Side-chain replacements in a minibinder against a thioredoxin domain-containing protein

The target was a thioredoxin domain-containing protein from Sordariomycetes.

Target sequence: MPRLSTVTHPRSWVVQFADKKVVLVSVPGAFTGTCSEKHLPGYLANLAKFKEKGVDKIVVIAYNDAYVMSAWGKAHGVQGDDILFFTDTNTEFSKRLGWMKGERTARYALVVDHETITYAEKEPAREVTVSSADAVLAAL

Starting binder, the first template: QREELIKELFESLSEEDKEYVRKNVEKIDIPDAYFIKGNKLFILALLFPKDDPDKPARIVALERKLQ

Computed backbone of the complex, before any changes:
Amino acid sequence: MPRLSTVTHPRSWVVQFADKKVVLVSVPGAFTGTCSEKHLPGYLANLAKFKEKGVDKIVVIAYNDAYVMSAWGKAHGVQGDDILFFTDTNTEFSKRLGWMKGERTARYALVVDHETITYAEKEPAREVTVSSADAVLAAL
Amino acid sequence: QREELIKELFESLSEEDKEYVRKNVEKIDIPDAYFIKGNKLFILALLFPKDDPDKPARIVALERKLQ
Repeated sequence: MPRLSTVTHPRSWVVQFADKKVVLVSVPGAFTGTCSEKHLPGYLANLAKFKEKGVDKIVVIAYNDAYVMSAWGKAHGVQGDDILFFTDTNTEFSKRLGWMKGERTARYALVVDHETITYAEKEPAREVTVSSADAVLAAL
Repeated sequence: QREELIKELFESLSEEDKEYVRKNVEKIDIPDAYFIKGNKLFILALLFPKDDPDKPARIVALERKLQ
């Protein structure tokens, strides 16, 4: 006798990025000088190179709320799903890494390849060096 | 709150993914780092391995429909 044994699942969660190569770049703040003039533009200018190296997604993260992060992506002309703008609410994600800058996220970059961190570098100063698009590309 | 989210997450996984978590993952942590597109929420999750608490966590995103 067939049962009505199928539990009506609550809204299901789908695991994403597990089978992907993702670059996560953190900036101290959306719409700020270095972040808007150098750091993010470096990733935008190199998007094709990231794709050539097998990067499926670029995640940009900062302490700003989700509305500000969305607006920041639009202000730079970002369309589609290649670059995603995440809010790090109360810097909770960055705190787990210990990579804070005061009450904001530090400037850093990760490569997450099939769930595993394969590159992790935090800027020691205000300049964009180890977290730049060029530095991350060189490590891929 | 967070415990309820983690329980809901685990219950929604495929049996394959449930088995992976049972065997390999000591702790799931879901910092409130997220992105919303349309009616979908994407939130980052940290998977801490059982074998060494000093090893780096694994990182995934969790996607859910909003409604």

All structures and binding outcomes described here were computed by a model, and none was measured.

1. The model output for L9K+F35L was greatly impaired binding. In the template, the binder's helical L9 had rested against target W13, and its F35, on strand 2, against target L84, F85 and F86. The variant could not be placed reliably, so the cost of adding a charge could not be separated from that of removing a ring.

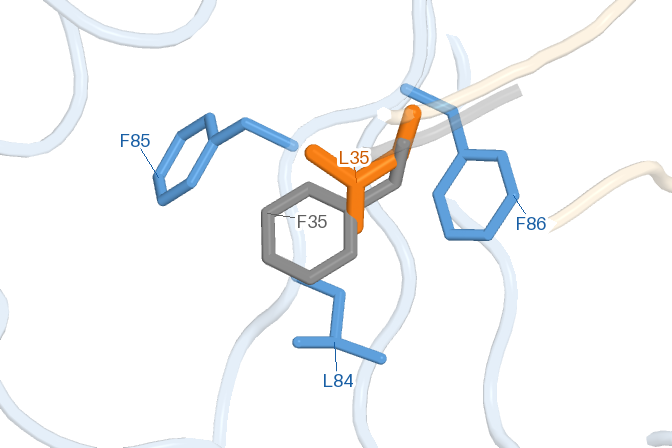
F35L beside target L84, F85 and F86, with the old side chain gray, the new one orange and target residues blue. Dashes in these pictures mark polar contacts in a single prediction; the text counts only contacts that most of the models share.

2. Relative to the template, F35L+L46Y strengthened the predicted association. Binder L35 kept target L84 and F86 but gave up F85. On strand 3, binder Y46 retained the contact with target R96 and also reached F93, hydrogen bonding to its backbone. Neither replacement was isolated, but the tolerance of L35 here suggested that L9K had been the liability in variant 1. This variant became the template.

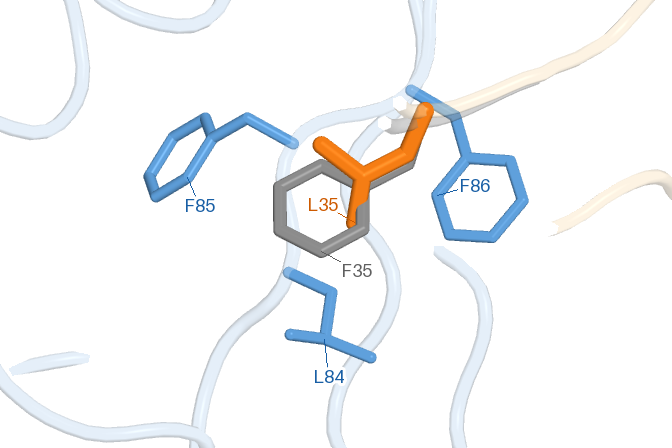
F35L with target L84, F85 and F86.

3. With K37Q+R64K, the binder was expected to bind far less strongly. Binder K37, on strand 2, had formed a salt bridge with target D81 and a hydrogen bond to the G80 backbone, while binder R64, on strand 4, had lain against target W13. Glutamine lacks the charge and lysine the flat guanidinium group, so either loss may have mattered, but no dependable complex emerged to show which.

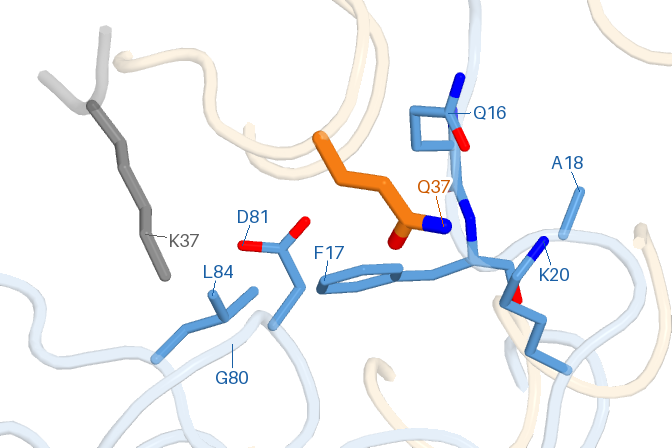
K37Q, overlaid on the template's pose, near target G80, D81 and L84.

4. Swapping in Y46L+R58M gave a much weaker predicted binder, of uncertain placement. Y46L removed the hydrogen bond to target F93, and R58M, on strand 4, removed the charge that had paired with target E115. Since leucine had served at position 46 in the starting binder, the lost salt bridge seemed the likelier cause.

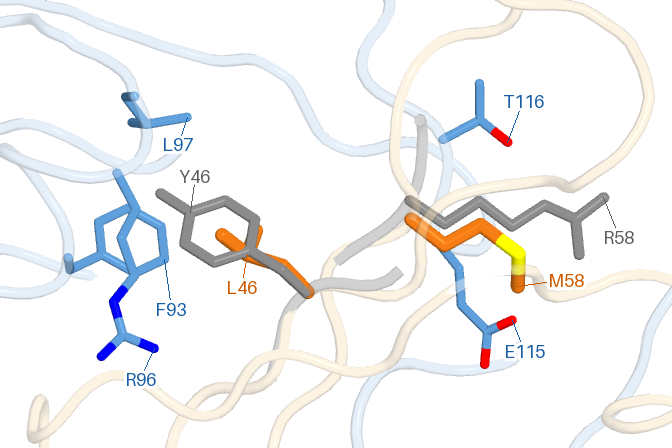
Y46L+R58M with target F93, R96 and E115.

5. For S12H+L44I, the model returned sharply impaired binding. Binder S12, on helix 1, had no persistent partner, and histidine there only grazed target V7. On strand 3, binder I44 met target F86 and F93 as leucine had. Elsewhere, binder L5 and D32 lost contacts with target M1, and binder A33 with target F93. The contacts at the replaced positions did not explain so large a decline.

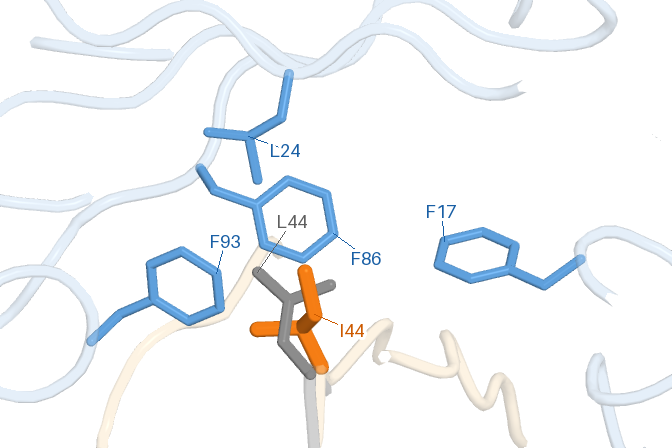
L44I among target F17, L24, F86 and F93.

6. Compared with the template, A61I left the modelled association about the same. This strand 4 residue kept its backbone hydrogen bond with target Q16 and its contact with F17, and the larger side chain reached target V22. The binder shifted, however, and its L5 and D32 parted from target M1, perhaps offsetting the gain. The template was retained.

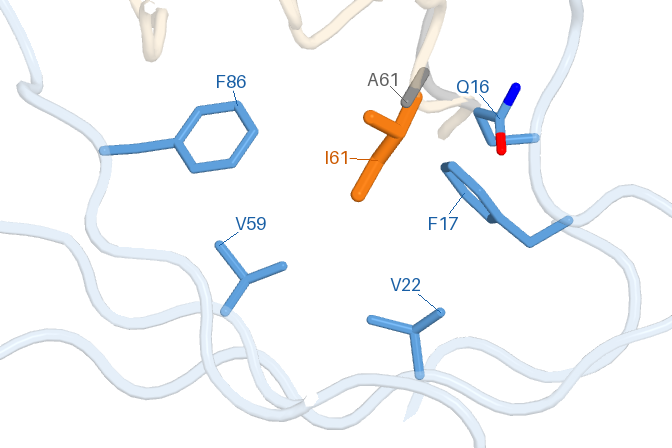
A61I with target Q16, F17 and V22.

7. Once given L35A+Y46I, the binder was predicted to bind much less strongly. Binder A35 still touched target F86 but no longer L84, and binder I46 stayed against target F93 and R96 without the hydrogen bond. Binder L5 and D32 also lost target M1. New contacts from binder K40 to target D81 and binder F42 to target L84 evidently did not compensate. Thinner hydrophobic packing at position 35 was a plausible contributor.

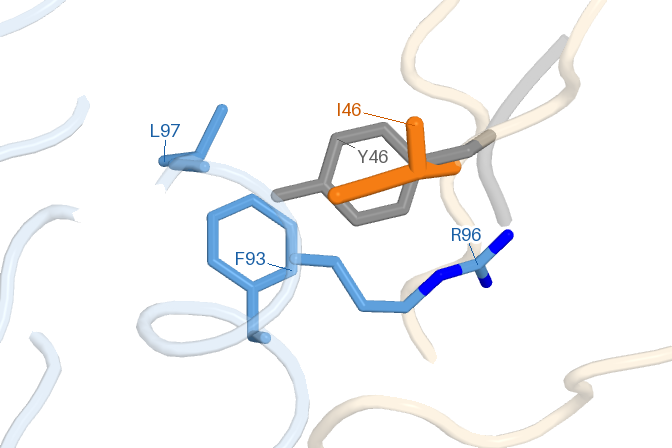
Y46I beside target F93, R96 and L97.

8. Introducing P31Q+L44E produced a far weaker binder in the model, with no well-defined complex. The binder's loop residue P31 had leaned on target E92 and F93, and its L44 on target F86 and F93. Burying a carboxylate against those aromatic rings was probably costly, although losing proline may also have loosened the loop.

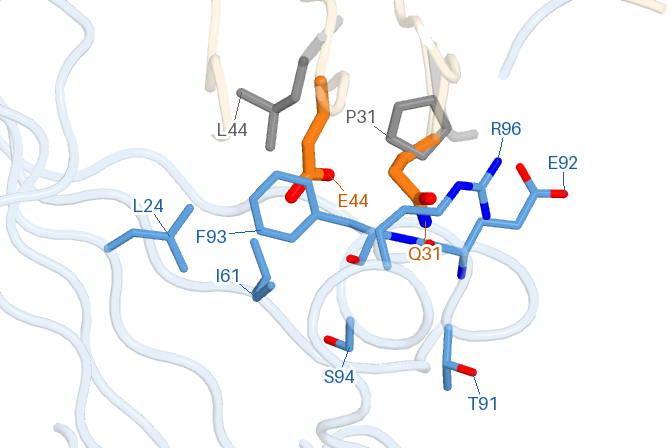
P31Q+L44E, overlaid on the template's pose, near target L24, E92 and F93.

9. The computed result for L9Q+L41E was severely impaired binding. Binder L9 had no lasting target contact in this template, whereas binder L41, on strand 3, had touched target P2. The variant's position was unresolved, but exchanging leucines for polar residues could have disturbed either the interface or the binder's own fold.

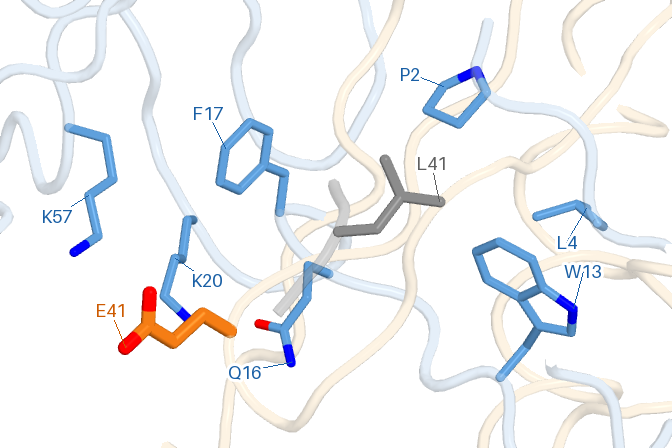
L41E, overlaid on the template's pose, near target P2, L4 and W13.

10. Against the template, L35I+Y46H greatly weakened the predicted association, and no trustworthy arrangement was found. Isoleucine branches closer to the backbone than leucine and may have fitted target L84 and F86 poorly. Histidine, more polar than leucine and shorter than tyrosine, may have been a worse partner for target F93 and R96.

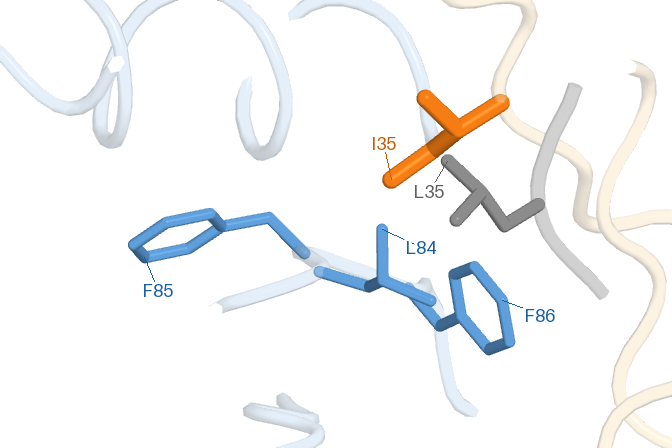
L35I with target L84, F85 and F86.

11. Carrying Y34H+I43G, the binder was expected to hold the target far less tightly. Its Y34, on strand 2, had contacted target M1, P2, A66 and T87 and paired with the T87 backbone, while its I43, on strand 3, had touched target M1 and W13. The model could not settle on a complex. Both replacements removed nonpolar surface, and glycine may also have destabilized the strand.

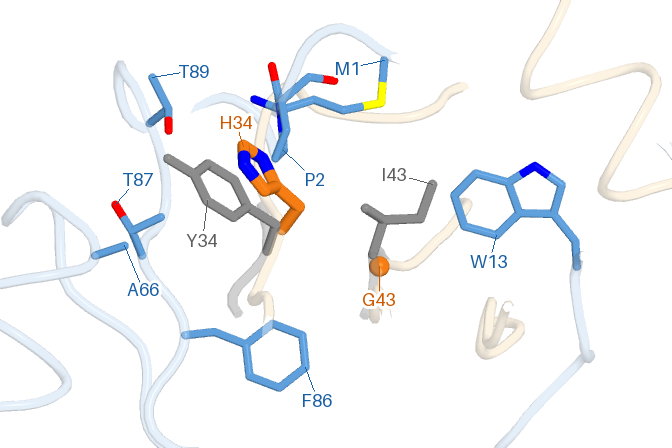
Y34H+I43G, overlaid on the template's pose, near target M1, P2, W13, A66 and T87.

12. Putting in E63P left a much weaker predicted binder. On strand 4, binder E63 had paired with the backbone of target V14 and hydrogen bonded to Q16. Proline kept no stable contact, and the binder shifted, its L5 leaving target M1 and W13 as its L44 gained target F17. Lacking an amide hydrogen, proline probably broke the strand pairing.

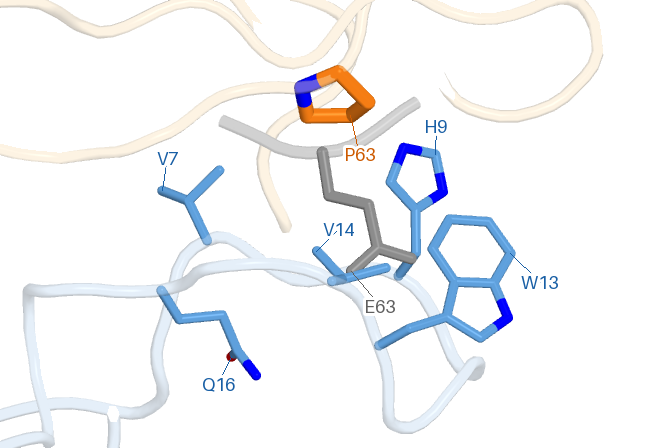
E63P near target W13, V14 and Q16.

13. The model output for L41Y was heavily impaired binding. Binder L41 had sat against target P2, and with tyrosine the binder could no longer be located with confidence. The result suggested that this site had little room for a bulky ring or little tolerance of a polar group, the latter in keeping with variant 9.

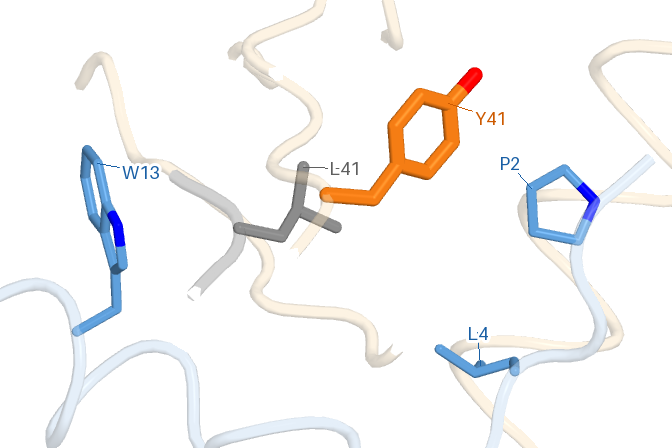
L41Y with target P2, L4 and W13.

14. Relative to the template, L9V strengthened the modelled association. Binder V9 touched target W13, where leucine had made no regular contact. A compact nonpolar residue may have let helix 1 sit better against the indole ring, whereas lysine and glutamine here had each appeared in a poorly faring pair. L9V was carried into the template.

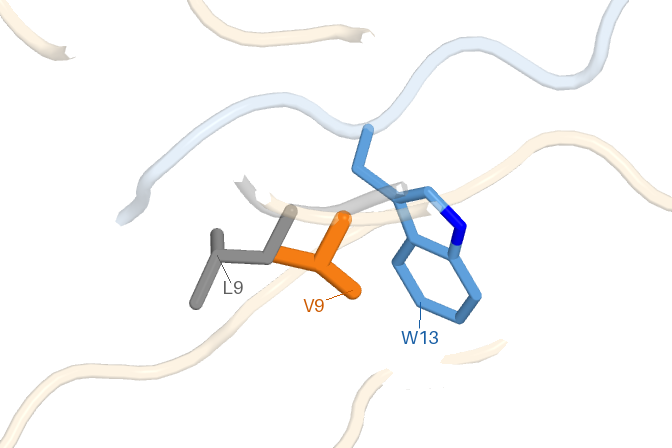
L9V beside target W13, with the previous binder overlaid on the new pose.

15. With Y46L+A61I, the binder was predicted to bind more strongly. Binder L46 lost the hydrogen bond but kept target F93 and R96, and binder I61 again reached target V22. The binder's P56 gained target L97 and I117, although its D17 approached the like charge of target E115. Because A61I alone had been neutral, the benefit apparently depended on Y46L, on the V9 background, or on both. The tolerance of L46 also pointed to R58M as the liability in variant 4. Both replacements entered the template.

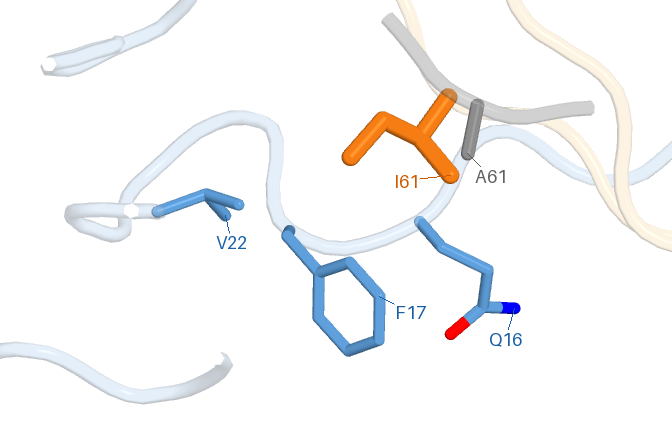
A61I against target Q16, F17 and V22.

16. Swapping in P56A made a far weaker binder by prediction. In the loop before strand 4, alanine kept target I117 and gained a backbone hydrogen bond with E115, but lost L97. The binder shifted and made new contacts with target F17 and D81, while its A57 lost backbone pairing with target I117 and its L46 left target R96. The rigid proline had probably helped hold the strand in register.

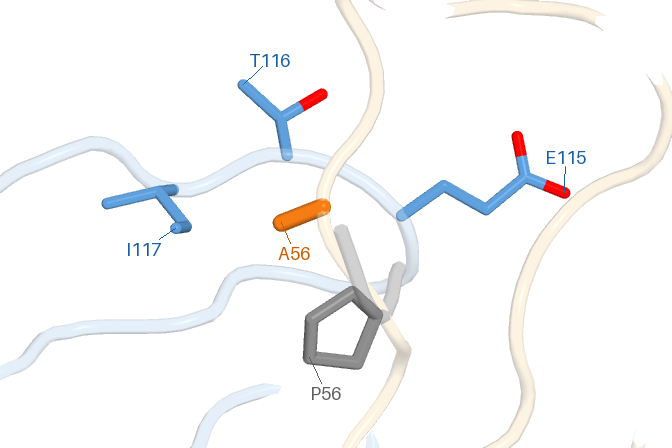
P56A near target E115, T116 and I117, with the previous binder overlaid on the new pose.

The best design was variant 15, which differed from the start by L9V+F35L+A61I and was predicted to bind far better, in a confidently modelled complex.

Final sequence: QREELIKEVFESLSEEDKEYVRKNVEKIDIPDAYLIKGNKLFILALLFPKDDPDKPARIVILERKLQ

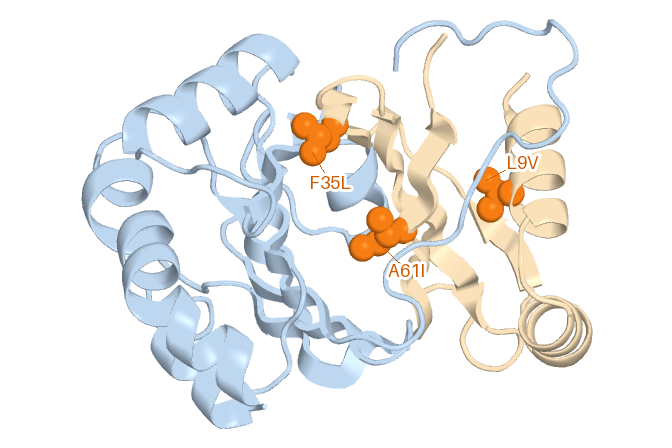
The final complex, with the target pale blue, the binder pale orange and side chains that differ from the start as orange spheres.

The predictions favored a binder that paired its backbone with the target's, through binder Y34 with target T87 and binder A57, I59, I61 and E63 with target I117, E115, Q16 and V14, respectively. Over the target's hydrophobic L84, F86 and F93, they favored leucine at binder positions 35 and 44 and accepted leucine or tyrosine at 46. Near target P2 and W13 they preferred binder V9 and L41, and binder I61 suited target F17 and V22 in the final combination. Binder P56 was best kept, as apparently were Y34, I43 and the positive K37 and R58 facing target D81 and E115, though these four were changed only in pairs. The predictions clearly disfavored proline at binder position 63, tyrosine at 41 and alanine at 56, and, less conclusively, polar or very small residues at the binder's hydrophobic positions.